A lysine on one of the target's helices offers a binder two kinds of chemistry: a charged tip to pair with and a greasy stem to lean against. It belongs to an NAD(P)-binding domain-containing protein from Rhizoctonia solani AG-1, and the binder is a nanobody. All structures and effects described here come from a predictive model, not from measurement, and real binding may differ.

The target sequence is: MSATKCFIIGATGYLGGTILSELKRSYPDDTFTALARKDEDIQALEKIGVKGIKGTFLDTEKIEHESREADVVINATDADDMGLAKAIIKGLKSKKGRGILIQTRPVFSFFALYALD

The starting nanobody is: QVQLVESGGSLVQPGGSLRLSCAASGRTSSLGNMGWFRQAPGKEREFVAAIILIVDDINYADSAKGRFTLSRDNTKNTVYLQMNSLKPDDTAVYYCAAASVVVVEFTPELFAYWGQGTQVTVSS

Structure prediction before any mutation:
């Protein structure tokens, strides 16, 4: 089974960080890319083997690009941002792979959704 | 826990029209997609039309483009499939389906919730 490429927005928040930690433990062969605003957060992510992309969720071109490269995008931020959702979906639709966006409101079912196949 | 109930399947003549409805209930706020699949006798279940709910992005299979229109009501709990210019090849059981996540590849394996199906028959 080929490794899943995962892009996470909001990874340095409580929910996003918890999700990232659990995914890395459960799926050690997958690759993880995360958006973070601060250089120290980028450095911390890279120390744990996660590729850091510096930016905010308003950097829609970066988000579209990283979503294009990903199989799964996880939005661990405020779910109501239409601009963010549109950028993610545009990226996923323009790529090869599974094309899945996980929106993190109900945390307890999240891991079953990540493993959809 | 989402329940989907289809209605509107019927016998129609070629060239006729039919409107299918799908009412969703339960935890519908967590849904990423709603849409329609169909299965003709002896064939695999195939994609017809689906909406990506968070951005209201509607997608059609090639066989449906120009003839079928997917819509939803203001409550976003009910989707409709308006089928025009029906052909014998459209004869199938039509299933309402919903996904727990947003997907941009509309394969049956990615949809977690299914209705019971409604029969559409297009025959002289």

Numbering runs sequentially along each chain, without an antibody numbering scheme. The lysine is the target's K93, which forms a salt bridge with the binder's D57 and a hydrogen bond with its N59. From the same binder loop, CDR2, I52, I54 and V55 rest against the target helix carrying M82, A85, K86 and I89. The binder's CDR3 runs alongside a target strand, making backbone hydrogen bonds to G99 and L101. Each mutant is built on the best design so far, called the working design, and compared with it.

The binder's V55 nestles among the target's M82, A85, K86 and I89. Will the target be bound less tightly after V55F? Yes, far less tightly, the model predicts. Phenylalanine keeps three of those neighbours but loses A85. The ring is probably too big to settle where valine does, close to that small alanine.

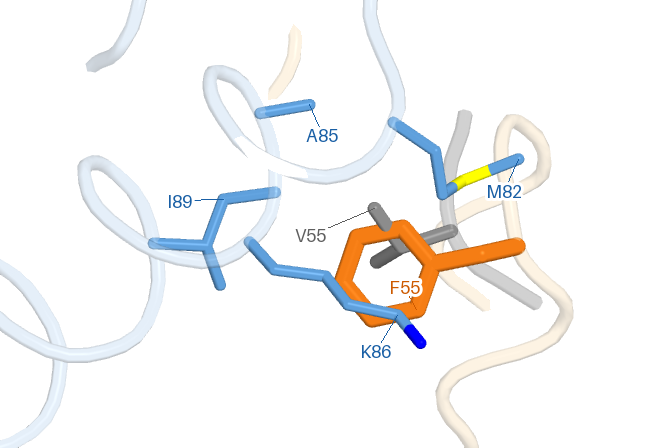
V55F beside the target's M82, A85, K86 and I89, with the old side chain gray, the new one orange and target residues blue. Here and below, any dashes link polar atoms that lie close in one sampled model; the description keeps to bonds found in a majority of the models.

In CDR3, S100 touches the target's L113, while V102 touches its I89 and L101. Is S100Q/V102T expected to enhance affinity, reduce it or leave it alone? To enhance it, and this becomes the working design. Glutamine stays against L113, and threonine gives up I89 but keeps the contact and backbone hydrogen bond with L101. These contacts do not explain the gain, and neither substitution can be credited alone.

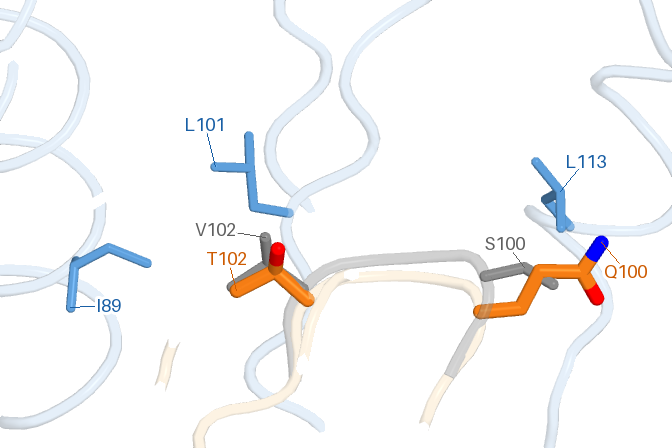
S100Q/V102T with the target's I89, L101 and L113.

The binder's Q100 and T102 now meet the target's L113 and L101, and its V104 lies against I89, L92, K93 and G99. Does Q100R/T102I/V104I make a stronger or a weaker predicted binder? A much weaker one. Arginine still touches L113 and the isoleucine at 102 reaches I89, but the one at 104 loses I89, and the binder's V55 slips off M82 and A85. The added bulk may shift the whole nanobody.

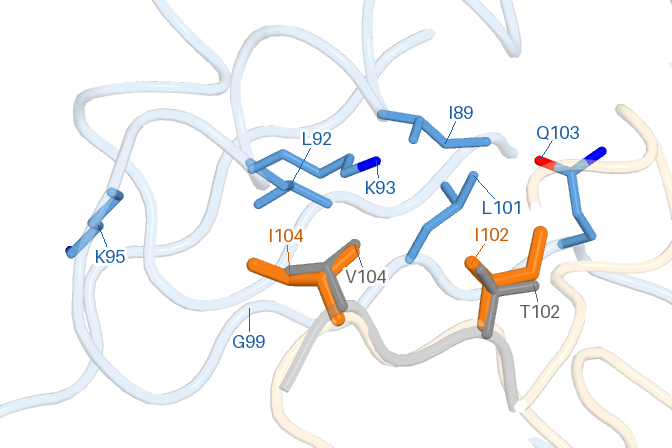
T102I and V104I near the target's I89, L92, K93 and L101.

The binder's A99 has no steady contact, T102 pairs with the target's L101, and E105 grazes its G97 and R98. What impact would you expect from A99P/T102V/E105D on binding? A negative one, according to the model. Proline makes no steady contact either, valine keeps the pairing, and aspartate rests against R98. No contact loss accounts for the decline, though proline might strain the loop.

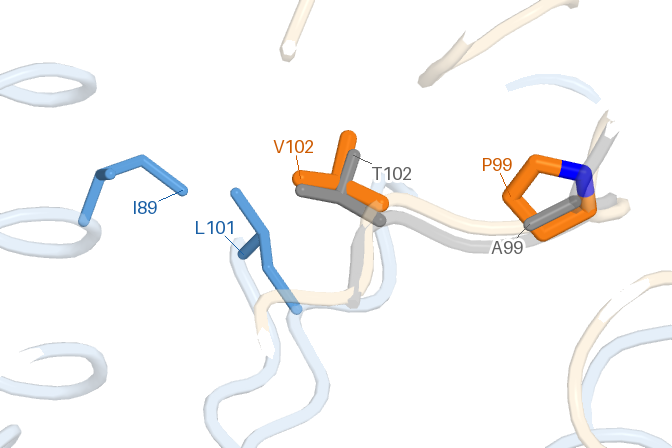
A99P and T102V with the target's I89 and L101.

The binder's V55 still sits among the target's M82, A85, K86 and I89. Will V55Y loosen the modelled grip? Yes, it does. Tyrosine costs less than phenylalanine but loses the same contact, with A85, which again suggests that a ring fits poorly here.

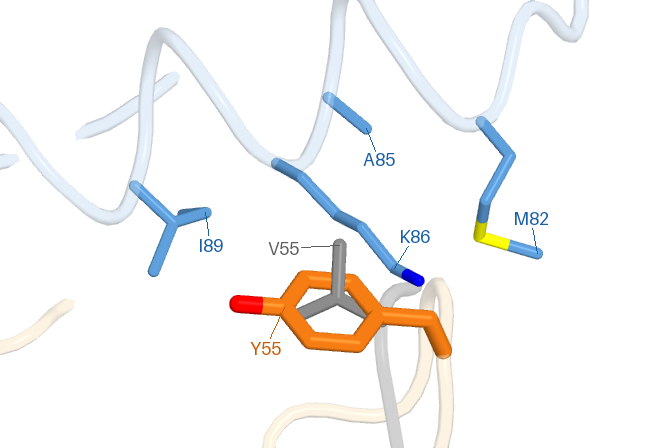
V55Y with the target's M82, A85, K86 and I89.

The binder's I54 touches the target's A85, I58 has no steady partner, and L110 only brushes the target's R98. How would you categorise I54V/I58P/L110R: enhancing, reducing or neutral for predicted affinity? Enhancing, so all three are carried forward. Valine touches both A85 and I89, proline has no steady contact, and arginine hydrogen-bonds to the backbone of R98 despite their like charges. These gains may outweigh the binder's V104 losing its hold on the target's G99, but the credit cannot be divided.

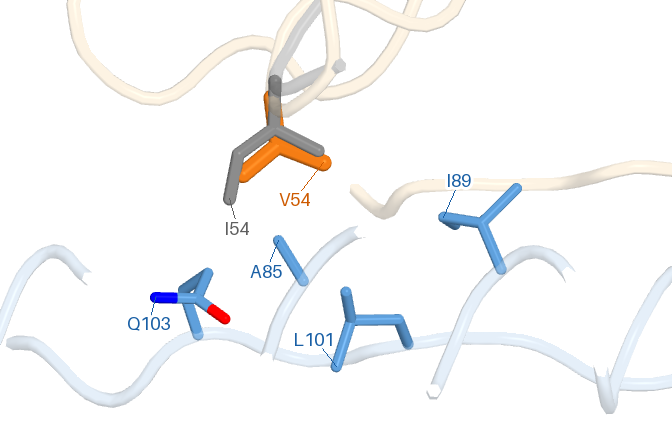
I54V near the target's A85 and I89.

In this working design, V55 keeps its place against the target's M82, A85, K86 and I89. Is V55R predicted to be a stronger binder or a weaker one? Far weaker, and the model cannot place the nanobody with confidence. Arginine probably overfills the spot, as the rings seem to, while bringing a positive charge close to K86.

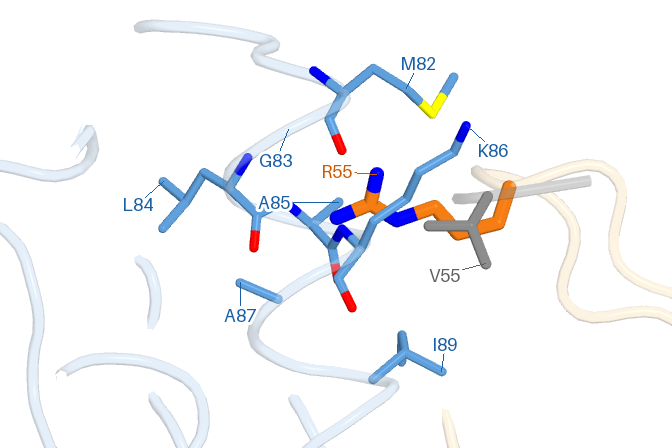
V55R laid onto the earlier design's pose, near the target's M82, A85, K86 and I89.

The binder's D57 forms the salt bridge with the target's K93. How would you describe the expected impact of D57R on binding? Strongly negative. No reliable binding arrangement emerges, most likely because reversing the charge turns attraction to the lysine into repulsion.

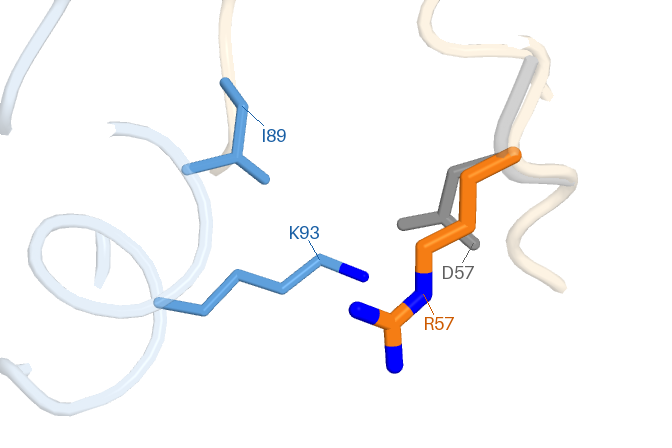
D57R laid onto the earlier design's pose, near the target's I89 and K93.

The binder's Q100 rests on the target's L113. Will the target be held less tightly after Q100M? No, about equally tightly in the prediction, so glutamine stays. Methionine touches the same leucine, suggesting that this contact does not need glutamine's polar tip.

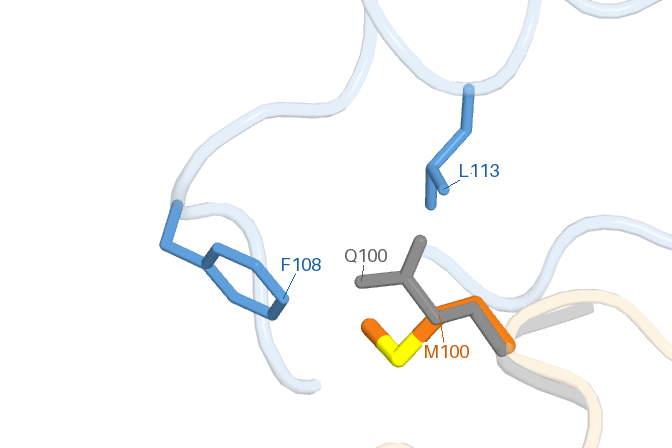
Q100M with the target's F108 and L113.

The binder's E105 now has a backbone hydrogen bond with the target's G97 and a salt bridge with its R98. Should E105W raise, lower or preserve the computed affinity? It raises it, and tryptophan joins the working design. The salt bridge goes, but the new residue lies against the target's K93 and K96 and hydrogen-bonds to the G97 backbone. The binder's V104 also regains the target's G99, and its R110 touches L116. Lysine stems suit a broad aromatic face, which plausibly repays the lost charge pair.

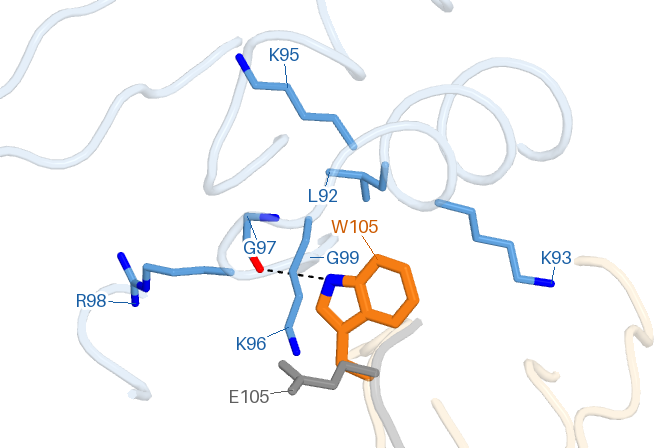
E105W with the target's K93, K96, G97 and R98.

The binder's E109 makes only glancing contact with the target's L116. Which better describes E109W, a stronger binder or a weaker one? Neither, as it is predicted to bind about equally, and glutamate stays. Tryptophan adds a hydrogen bond to the backbone of the target's D117, but such a bond at the exposed chain end may be worth little.

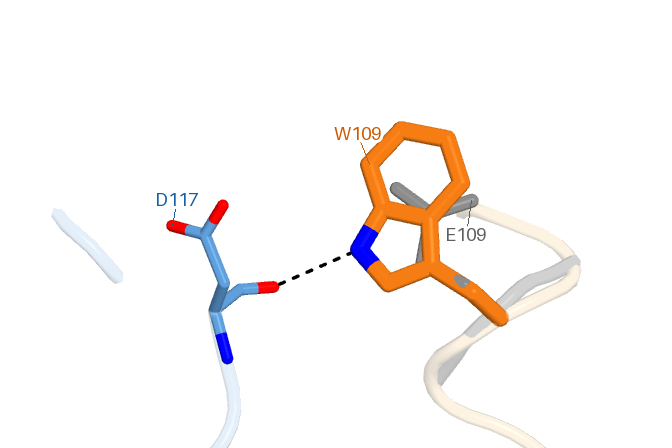
E109W beside the target's D117.

The binder's R110 hydrogen-bonds to the backbone at the target's R98 and D117 and touches L116. What is R110D likely to do to binding? The predicted effect is negative. Aspartate finds no steady partner, and the binder's V104 and W105 lose their hydrogen bonds to the target's G99 and G97. An acid might seem a good match for R98, but arginine's reach and ability to donate hydrogen bonds appear to matter more.

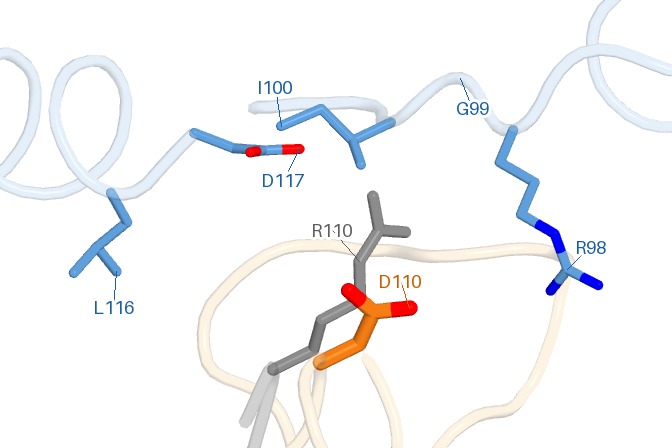
R110D with the target's R98, L116 and D117.

The binder's V54 touches the target's A85, while W105 meets its K93, K96 and G97. Does the model expect looser binding after V54S/W105E? Yes, looser. Both new residues barely reach the target, and the binder's V55 loses I89 while its V104 loses G99. New contacts from the binder's V101 to I102, and a salt bridge from its R110 to D117, do not compensate. Undoing the helpful tryptophan probably contributes, leaving serine's share uncertain.

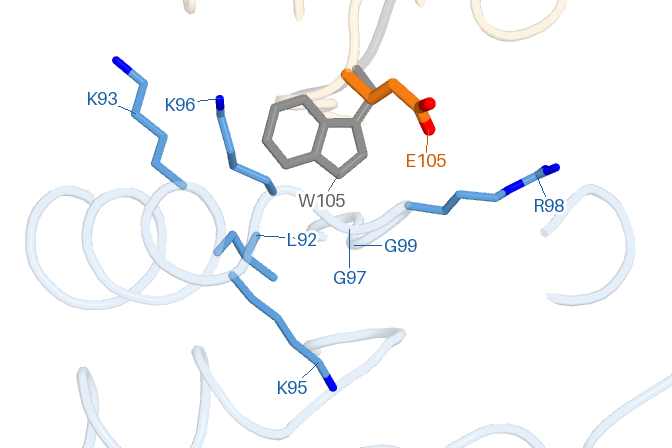
W105E with the target's K93, K96, G97 and R98.

The binder's V55 sits against the target's M82, A85, K86 and I89, and its R110 spans R98, L116 and D117. Is V55Y/R110Y enhancing, reducing or neutral for modelled affinity? Sharply reducing, even though the binder's V101 picks up the target's I102. Tyrosine at 55 again misses A85, and tyrosine at 110 touches L116 and D117 without arginine's hydrogen bonds. Since V55Y alone cost less in an earlier design, both substitutions may contribute.

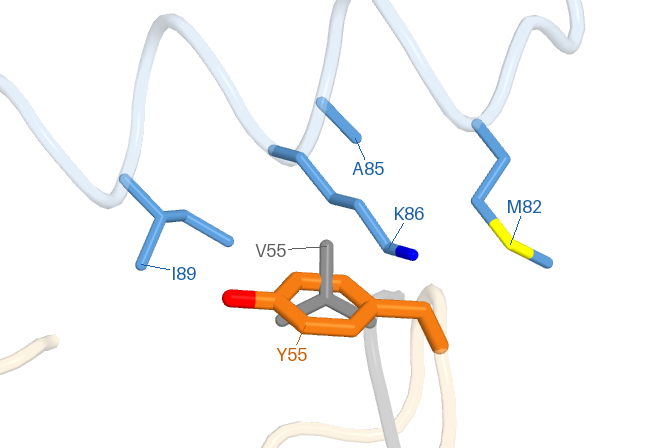
V55Y among the target's M82, A85, K86 and I89.

The binder's V104 touches the target's I89, L92 and K93 and makes a backbone hydrogen bond with G99. Would you expect V104A to be a stronger binder or a weaker one? The prediction is weaker. Alanine keeps the bond and the other neighbours but falls short of I89, probably leaving a hydrophobic space underfilled.

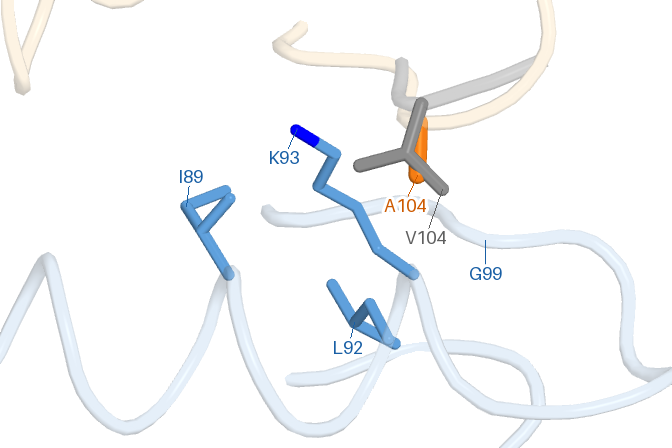
V104A with the target's I89, L92, K93 and G99.

The binder's V101 lies against the target's I100 and L113. How much does V101I change predicted binding? Negligibly, so valine stays. Isoleucine also reaches the target's L116, so there seems to be room for another carbon but little reward for it.

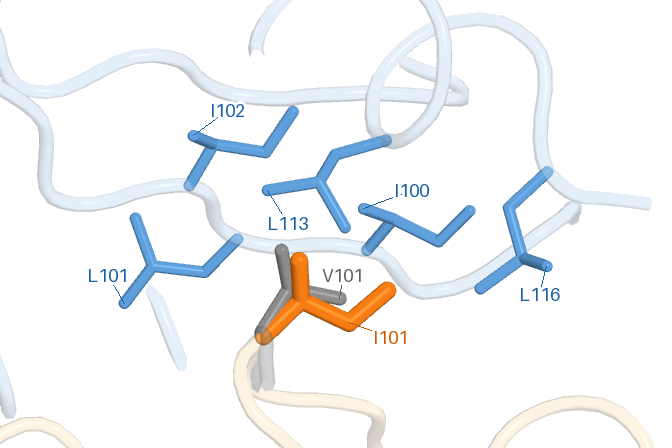
V101I with the target's I100, L113 and L116.

The binder's I52 and V104 both touch the target's I89, and V104 also meets L92, K93 and G99. Will I52Y/V104Y leave the target less tightly bound? Yes, much less in the model, which finds no dependable placement for the nanobody. Two rings near the same isoleucine probably crowd the interface, although either could be responsible.

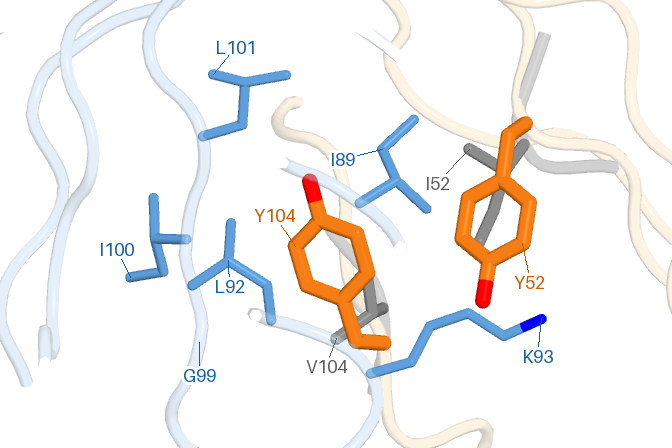
I52Y/V104Y near the target's I89, L92, K93 and G99.

The best design overall carries I54V/I58P/S100Q/V102T/E105W/L110R. It is predicted to bind far better than the starting nanobody, with a confidently modelled interface.

Its sequence is: QVQLVESGGSLVQPGGSLRLSCAASGRTSSLGNMGWFRQAPGKEREFVAAIILVVDDPNYADSAKGRFTLSRDNTKNTVYLQMNSLKPDDTAVYYCAAAQVTVVWFTPERFAYWGQGTQVTVSS

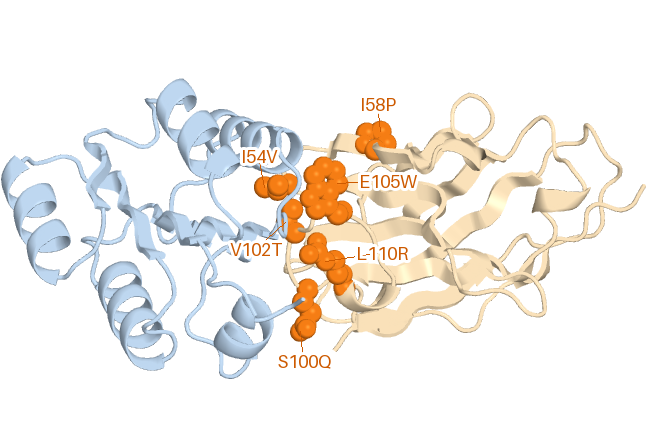
The final complex, with the target pale blue, the binder pale orange and side chains that differ from the start as orange spheres.

Against the target's helix, the predictions favor compact hydrophobic side chains: valine at binder position 55 over A85, and valine at 104 reaching I89, with isoleucine at 52 and valine at 54 alongside. For the target's K93, they favor an acid at binder position 57, accompanied by N59. Along the target's strand, the best design keeps backbone hydrogen bonds from binder positions 102 and 104, while positions 100, 101 and 109 tolerate the single substitutions tried.

At the target's lysine-rich loop, the predictions favor tryptophan at binder position 105 and a long hydrogen-bond donor, arginine, at 110. They disfavor rings or arginine at 55, a positive charge at 57, alanine at 104, aspartate at 110, and tyrosines at 52 and 104 together.